Side-chain changes in a nanobody against a VRR-NUC domain-containing protein

The target was a VRR-NUC domain-containing protein, or possibly one domain of it, with this sequence: MKSREAQEQAVVISWCKMQENIYPALKNIYAIPNGGYRNKIEAKNLKLQGVKSGVPDLHLAYPNSFYHGLYIEMKWGKNKPTENQEDWIKRLSAVGYKCEVCWSSEEGIEVIKQYLGIK

The starting binder was a nanobody (VHH): QLQLQESGPGLVKPSETLSLTCTVSGGSINSGDYRWGWIRQPPGKGLEWIGHIDRRGYALYNPSLENRVTISVDTSKNQFSLKLSSVTAADTAVYYCARRKFTSRDFDHRGQGTLVTVSS

In silico complex, binder last:
């Protein structure tokens, strides 16, 4: 994950933590690890335990009227999803998840608000 | 061939609501792969993103406009719409409807645009 993308993702998570007592569904958001391994042995062990590359960065494990949950891929600047990331998004969307790509923390927060019906 | 066509009044009085409809032909608005949006260009200025909506009615808006803007979708008519309330002369612009893949930041199709003038 690029340093700037990680900063924007942290802002989304911080906002969710600040608001979760008002909107309890926000307690169900978590980050999916995507390649921050410290060494080859750790990377191999995590892969054996089921960690997969290209999964969207955030999962809000809370259903709404239309979707089973929300996945968010965080991007910055002119970066686009990789082919692997697009493949994950297509498969998740096909089975009833909402998937969004966001190029800022503000965009990510607005996506979560619309998904949950928050003002 | 995909076509997007804006329609609506070209003249709106101050304090009233600007209302436009985009009719989509040669393609379906009921697609999970696309978002349907509005952009505008005030005279002598650059393009300004207003917002977009998906097939199920999930809308995202430009924060500077979000208190005044509503975008709606009607999949049965293959249309989506814009309402902008409490207009002033600053809202005079050419308004475009557009389509965007949700995995791309940029719109890939837009209409020819319609001028809306806010004037007494």
């Amino acid at each position: 994950m690029k340093s700037r993308e990680a900063q924007e993702q942290a802002v989304v998570i911080s906002w969710c933590k600040m608001q979760e007592n008002i909107y309890p569904a926000l307690k169900n958001i978590y980050a999916i690890p995507n390649g921050g391994y410290r060494n080859k042995i750790e990377a191999k062990n995590l892969k054996l335990q089921g960690v997969k590359s290209g999964v969207p960065d955030l999962h809000l494990a809370y259903p709404n009227s239309f979707y089973h949950g929300l996945y968010i891929e965080m991007k910055w600047g002119k970066n686009k999803p990789t082919e692997n990331q697009e493949d994950w998004i297509k498969r998740l969307s096909a089975v009833g998840y909402k998937c969004e790509v966001c190029w800022s923390s503000e965009e990510g927060i607005e996506v979560i608000k619309q998904y949950l019906g928050i003002k | 061939q995909l076509q997007l066509q804006e329609s609506g009044p070209g003249l709106v009085k101050p304090s009233e609501t600007l209302s436009l409809t985009c009719t989509v032909s040669g393609g379906s608005i009921n697609s999970g792969d696309y978002r349907w949006g509005w952009i505008r260009q005030p005279p002598g200025k650059g393009l300004e993103w207003i917002g977009h909506i998906d097939r199920r009615g999930y809308a995202l808006y430009n924060p500077s406009l979000e208190n005044r803007v509503t975008i709606s979708v009607d999949t049965s008519k293959n249309q989506f719409s814009l309402k902008l309330s409490s207009v002033t002369a600053a809202d005079t612009a050419v308004y475009y409807c557009a389509r965007r893949k949700f995995t791309s930041r940029d719109f890939d199709h837009r209409g020819q645009g319609t001028l809306v003038t806010v004037s007494s």

The site combined helical residues of the target, including Glu86, Ile89, Lys90, Ala94, Glu107 and Gln114, with a strand running from Lys98 to Val101. Target loops added the aromatic rings of Phe66, Tyr67 and Trp103. The nanobody faced this surface with all three of its binding loops, CDR1, CDR2 and CDR3. Numbering here is sequential along each chain and follows no antibody scheme.

Nothing was measured at the bench: the structures were predicted, and binding changes were judged by a computed score. Each mutant was made from, and compared with, the best design so far, called the template.

1. S104W, in CDR3, left predicted binding about where it was. The binder's serine had only grazed target Trp103, and the much larger tryptophan did little more, brushing target Lys80 and Trp103. The extra ring surface apparently found nothing to settle against, and the starting design remained the template.

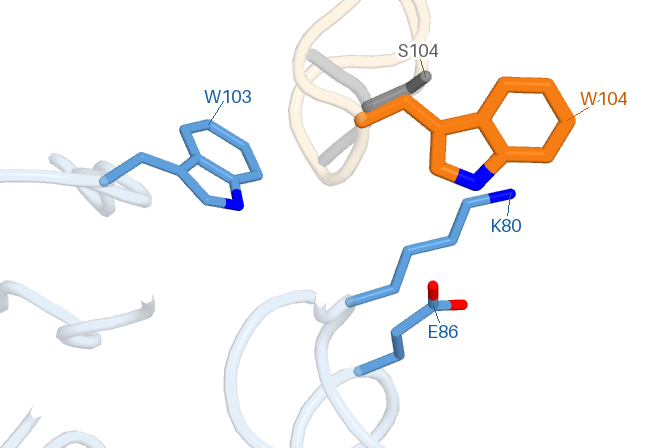
S104W is shown with the old side chain in gray, the new one in orange, and target Lys80, Glu86 and Trp103 in blue. Throughout, dashed lines are the polar contacts of just the one model drawn; only those that persist from model to model count as bonds in the text.

2. Y58F, in CDR2, was superior by the score. The tyrosine had rested against target Phe66, Tyr67, Lys98 and Tyr115, and phenylalanine kept all of these while adding target Gln114. Removing the hydroxyl may have let the ring sit a little differently in this largely aromatic patch. The mutant became the template.

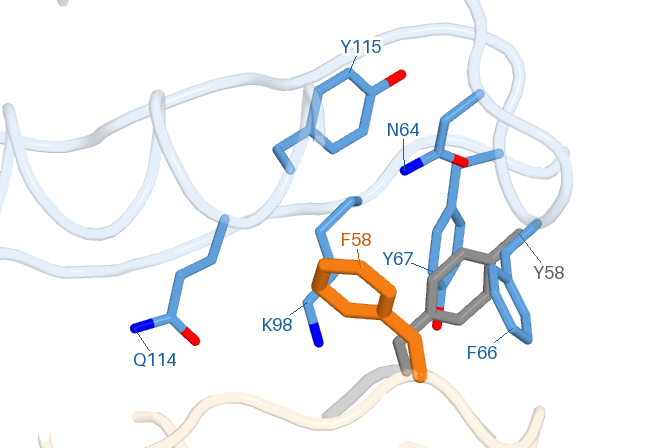
Y58F is shown among target Phe66, Tyr67, Lys98, Gln114 and Tyr115, with the old binder laid onto the new pose.

3. R100E, a charge reversal in CDR3, made no real difference to the score. Arginine had lain at the edge of target Trp103, and glutamate had no consistent partner. Elsewhere, binder Asp54 gained packing with target Tyr67, binder Phe102 reached target Ser93, and binder Asp106 formed a salt bridge with target Lys80, while binder Thr103 left target Pro81. This reshuffling brought no net benefit, so the arginine stayed.

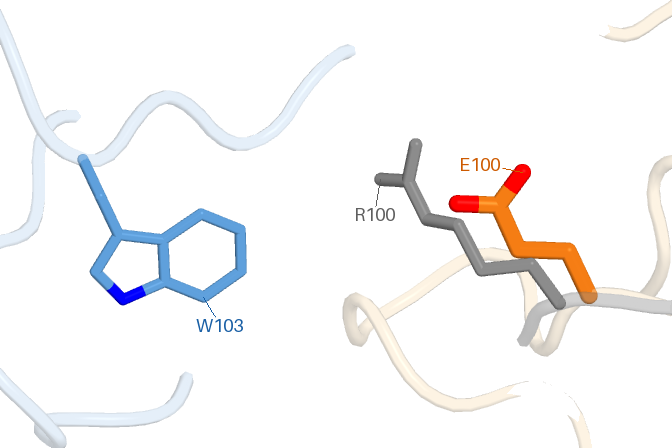
R100E is shown beside target Trp103.

4. Predicted binding was weaker with R105L, also in CDR3. The arginine had both leaned on target Trp103 and formed a salt bridge with target Glu107. Leucine kept only the tryptophan contact. The lost charge pair or an awkward fit of the branched side chain could have contributed, and this mutant could not distinguish the two. It was set aside.

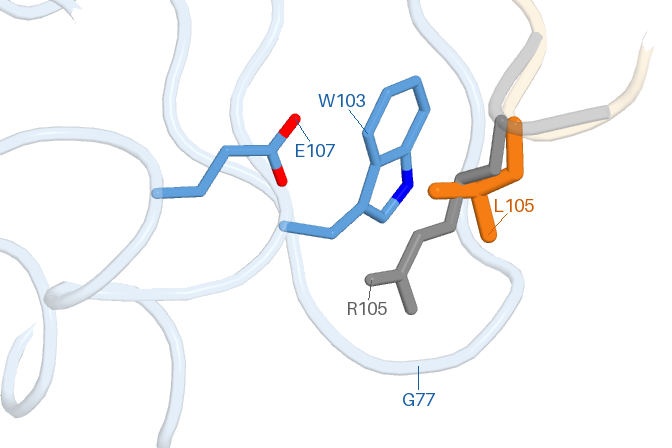
R105L is shown with target Gly77, Trp103 and Glu107.

5. G32I, in CDR1, made predicted binding much stronger. Glycine had made no lasting contact, whereas isoleucine lay against target Lys90 and Ala94. Binder Asp33 also gained a salt bridge with that lysine, and binder Phe102 gained packing with target Glu86 and Lys90. An alanine methyl and the hydrocarbon stem of a lysine offer a small nonpolar surface, and covering it probably helped seat the neighboring residues too. Ile32 joined Phe58 in the template.

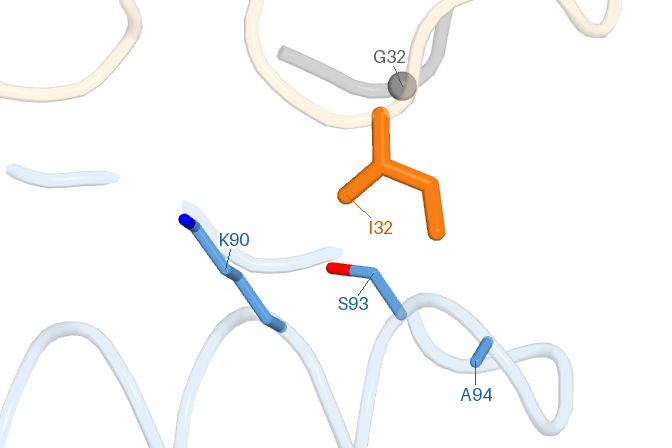
G32I is shown next to target Lys90, Ser93 and Ala94.

6. R56F in CDR2 and R105W in CDR3 together were far inferior by the score. Binder Arg56 had hydrogen-bonded to the backbone of target Phe66 and lain against target Tyr67, while binder Arg105 had engaged target Trp103 and Glu107. With both arginines turned aromatic, the nanobody could not be placed reliably on the target. Neither substitution could be blamed individually, and neither was kept.

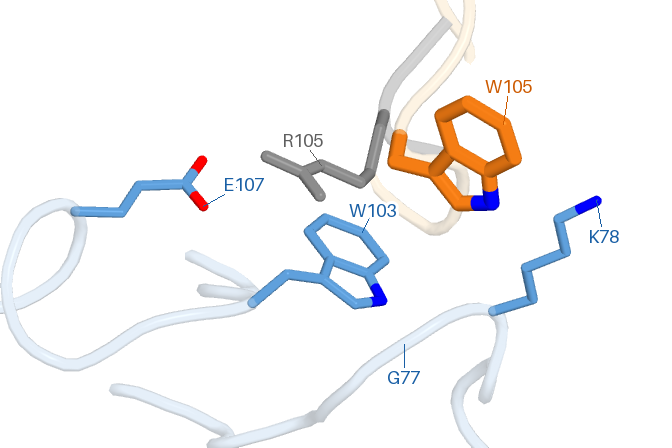
R105W is shown with target Gly77, Lys78, Trp103 and Glu107.

7. Pairing R56I with L60K, both in CDR2, gave much weaker predicted binding. Isoleucine had no way to reproduce the arginine's side-chain hydrogen bond to target Phe66, and lysine put a charge where leucine had rested on target Gln114. Either might have been costly, but the modelled complex was too uncertain to show new contacts. The template was unchanged.

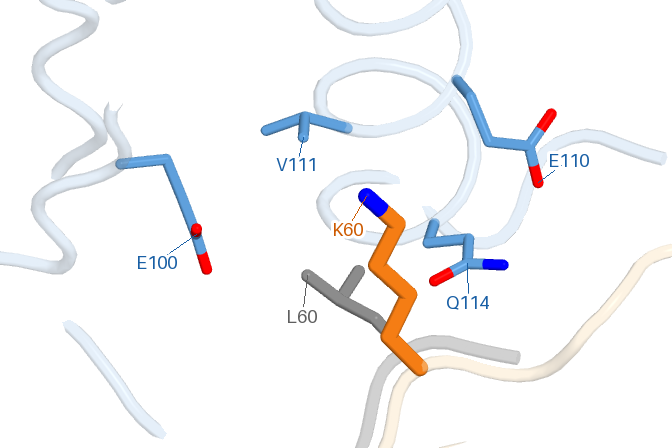
L60K is shown near target Glu100, Glu110, Val111 and Gln114.

8. F58G was inferior by the score. Deleting this CDR2 ring removed its packing against target Phe66, Tyr67, Lys98, Gln114 and Tyr115, and binder Arg56 lost its hydrogen bond to the target backbone. The glycine's own backbone hydrogen-bonded to target Tyr67 and Lys98, but that seemed a poor exchange for a broad aromatic contact. Phenylalanine was retained.

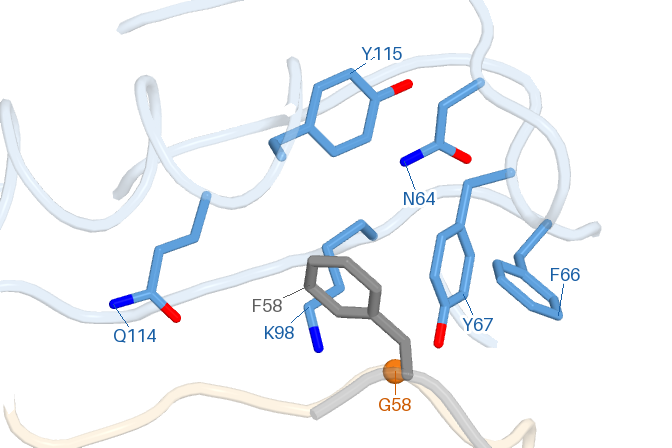
F58G is shown among target Phe66, Tyr67, Lys98, Gln114 and Tyr115.

9. The mutant carrying I32S in CDR1 and R56F in CDR2 was far inferior by the score and was dropped. No trustworthy binding arrangement emerged. Serine was presumably too small and polar to cover target Lys90 and Ala94 as isoleucine had, and the phenylalanine side chain could not donate a hydrogen bond to the backbone of target Phe66. How the cost divided between them was unknown.

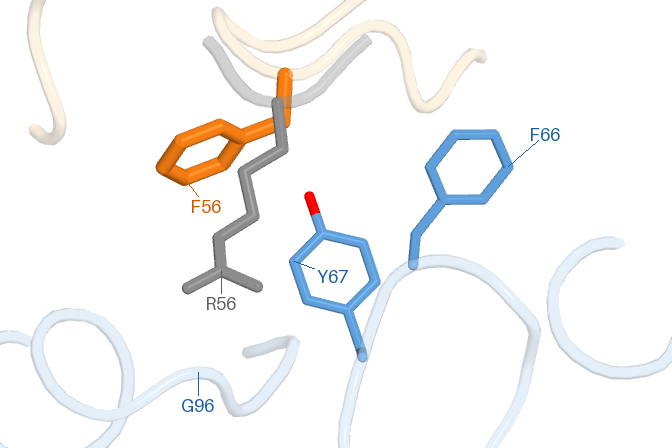
R56F is shown with target Phe66, Tyr67 and Gly96.

10. Predicted binding became much weaker with D54M, in CDR2. The aspartate had formed a salt bridge with target Lys98 and had both touched and hydrogen-bonded to target Tyr67. With methionine, which is longer and uncharged, the nanobody had no dependable position on the target. Since this was a lone substitution, it suggested that the short acidic side chain anchored the interface. Asp54 stayed in the template.

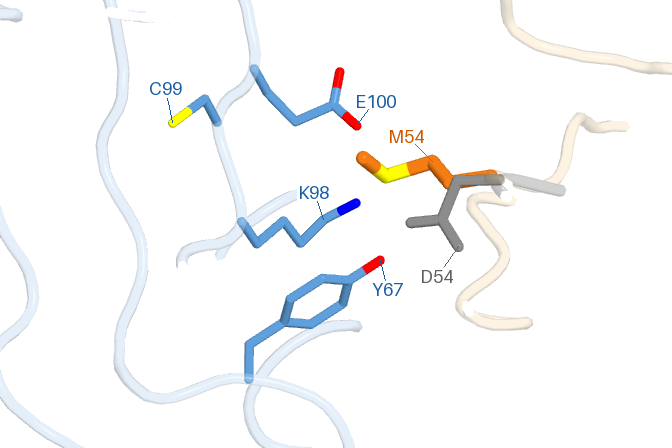
D54M is shown beside target Tyr67, Lys98, Cys99 and Glu100.

11. G57A in CDR2, combined with T103N in CDR3, gave weaker predicted binding. Alanine skimmed target Phe66 just as glycine had. Asparagine kept the threonine's contact with target Pro81 but replaced packing against target Glu86 with a hydrogen bond, and binder Ile32 lost its contact with target Lys90. The new bond may not have repaid the lost packing, though the two substitutions were not tested separately. Both were discarded.

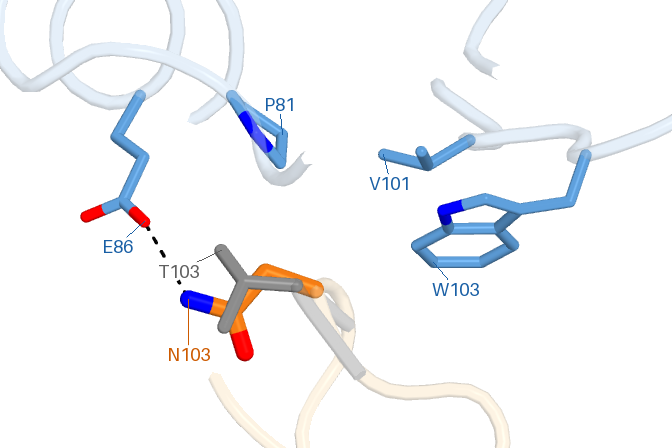
T103N is shown with target Pro81, Glu86, Val101 and Trp103.

12. R105P came out level with the template and was not adopted. Proline kept the CDR3 contact with target Trp103 and gave up the salt bridge to target Glu107, exactly as leucine had. Loss of that bridge was therefore unlikely to be the whole reason for the weaker predicted binding of R105L. The contacts did not explain why proline was tolerated.

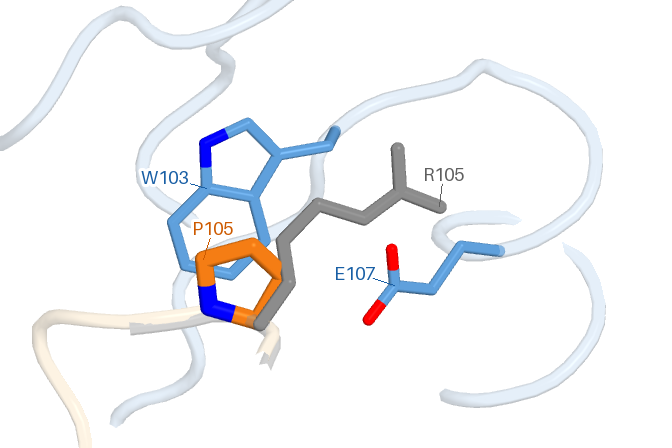
R105P is shown alongside target Trp103 and Glu107.

13. D54W in CDR2 with T103V in CDR3 proved far inferior by the score. Tryptophan replaced the carboxylate that had held target Tyr67 and Lys98, and valine removed the hydroxyl of a threonine lying against target Pro81 and Glu86. The resulting structure was too doubtful to interpret. Given D54M, losing the aspartate was the likelier cause, although valine could have contributed. Neither was carried forward.

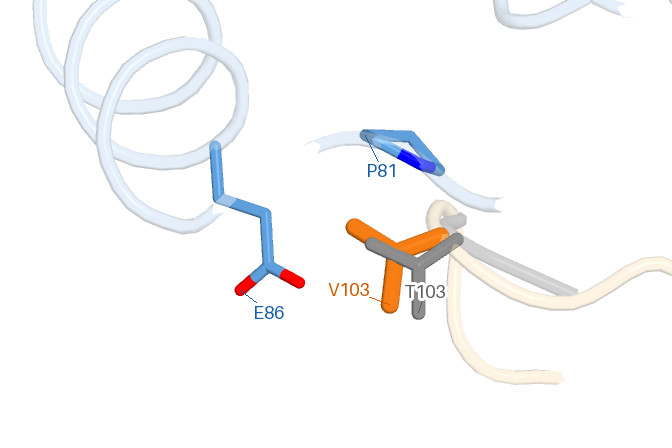
T103V is shown with target Pro81 and Glu86.

14. R55Q, in CDR2, left the score essentially unchanged. Arginine had made only glancing contact with target Ser93 and Ala94, and glutamine made none that persisted. Binder Ile32 also lost its packing against target Ala94, without evident cost. Position 55 of the binder appeared to be peripheral, and the template kept its arginine.

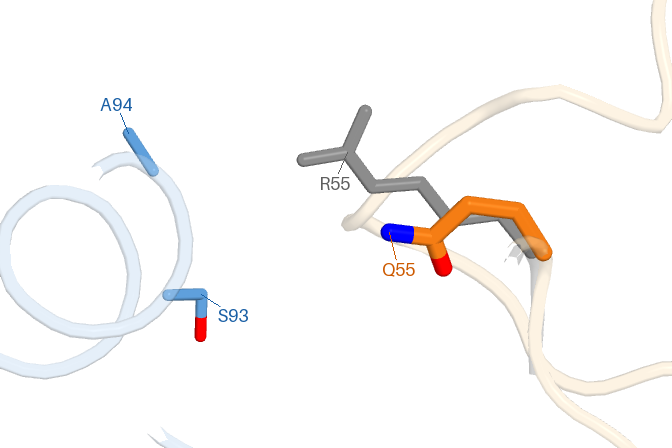
R55Q is shown near target Ser93 and Ala94.

15. F58Y, which restored the starting residue, was on a par with the template. Tyrosine still sat against target Phe66, Tyr67 and Lys98. It traded packing with target Gln114 and Tyr115 for a hydrogen bond to the latter's backbone, and binder Arg35 lost its salt bridge with target Glu100. Phenylalanine's earlier advantage thus seemed to depend on the rest of the binder, which now included Ile32. The template kept Phe58.

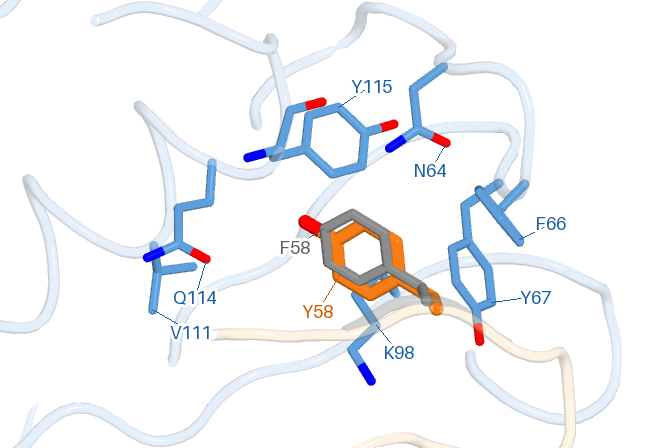
F58Y is shown among target Phe66, Tyr67, Lys98, Gln114 and Tyr115.

16. R35H in CDR1 and F102L in CDR3 together gave stronger predicted binding. Binder Arg35 had formed a salt bridge with target Glu100 and a hydrogen bond to the backbone of target Cys99, but it had also held a positive charge close to target Lys98. Histidine instead hydrogen-bonded to that lysine. Leucine gave up the phenylalanine's packing against target Glu86, Ile89 and Lys90 and only brushed target Ser93, Cys99 and Val101, while binder Thr103 gained contact with target Ile89. Relief of charge repulsion, a better seating of CDR3, or both could account for the gain. The pair entered the template together.

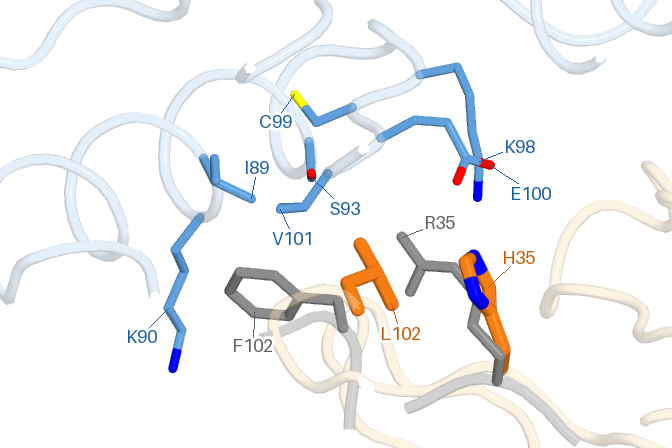
F102L and R35H are shown with target Ile89, Lys90, Ser93 and Lys98 through Val101.

17. Predicted binding held steady with R56S. The CDR2 arginine's packing against target Tyr67 and its bond to the backbone of target Phe66 gave way to a serine hydrogen bond with that tyrosine. A long cationic side chain was evidently dispensable in this template. Hydrogen bonding may have mattered more, although the nonpolar replacements had only been tried alongside other substitutions. Serine was not adopted.

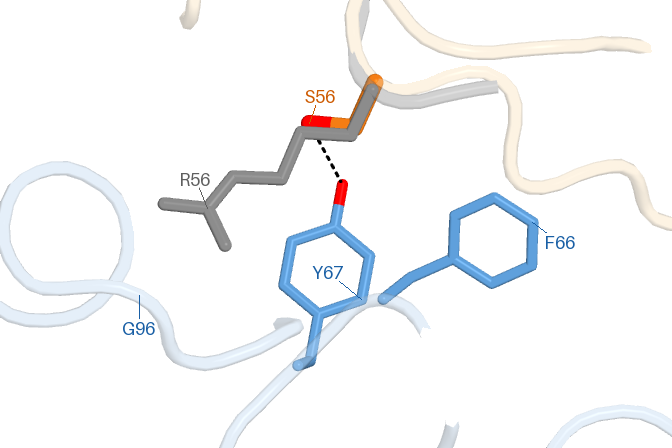
R56S is shown beside target Phe66, Tyr67 and Gly96.

18. L60S, in CDR2, was inferior by the score. Leucine had spanned target Val111 and Gln114, whereas serine reached only the glutamine. The binder's framework residue Pro63 also lost contact with target Glu110. A larger nonpolar side chain probably helped hold this edge of the nanobody against the helix, and leucine was retained.

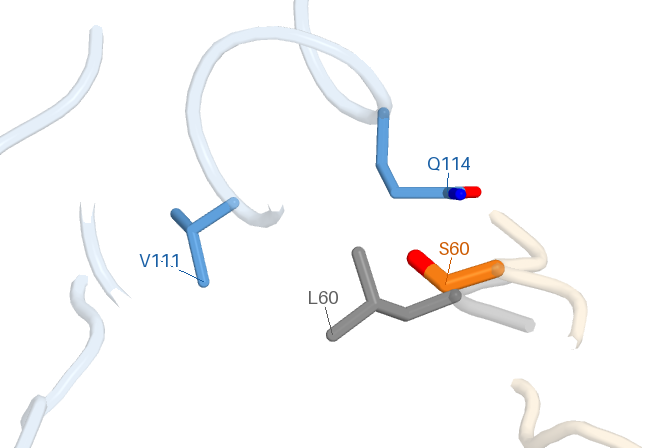
L60S is shown with target Val111 and Gln114.

The best design overall was mutant 16, which carried G32I, R35H, Y58F and F102L and had much stronger predicted binding than the start. Its sequence was: QLQLQESGPGLVKPSETLSLTCTVSGGSINSIDYHWGWIRQPPGKGLEWIGHIDRRGFALYNPSLENRVTISVDTSKNQFSLKLSSVTAADTAVYYCARRKLTSRDFDHRGQGTLVTVSS

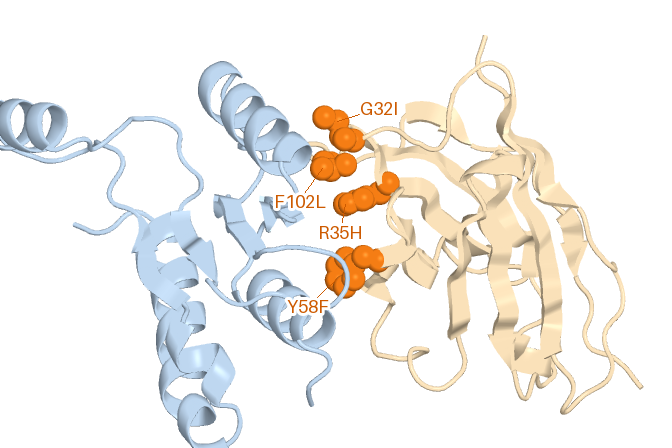
The whole final complex is shown with the target in pale blue, the binder in pale orange, and the side chains that differ from the start as orange spheres.

Against this target, the predictions favored a CDR2 that combined a charge pair with broad packing. That meant aspartate at binder position 54 for target Lys98 and Tyr67, an aromatic ring at 58 for the patch around target Phe66 and Tyr115, and leucine at 60 for target Val111 and Gln114. Binder position 56 accepted arginine or serine, both able to form hydrogen bonds.

In CDR1, the largest predicted gain came from isoleucine at 32, covering target Lys90 and Ala94 while binder Asp33 paired with the lysine. Histidine at binder position 35, beside target Lys98, was favored jointly with leucine at 102. In CDR3, the preferred design set Thr103 against target Glu86, Ile89 and Val101 and Arg105 against target Trp103, where proline had done about as well and leucine had not.

The predictions argued against replacing binder Asp54 with a large nonpolar residue, shrinking the side chains at 58 or 60, and using the combinations that put a hydrophobic residue at 56. Extra bulk or altered charge at the lightly engaged binder positions 55, 100 and 104 brought no predicted benefit.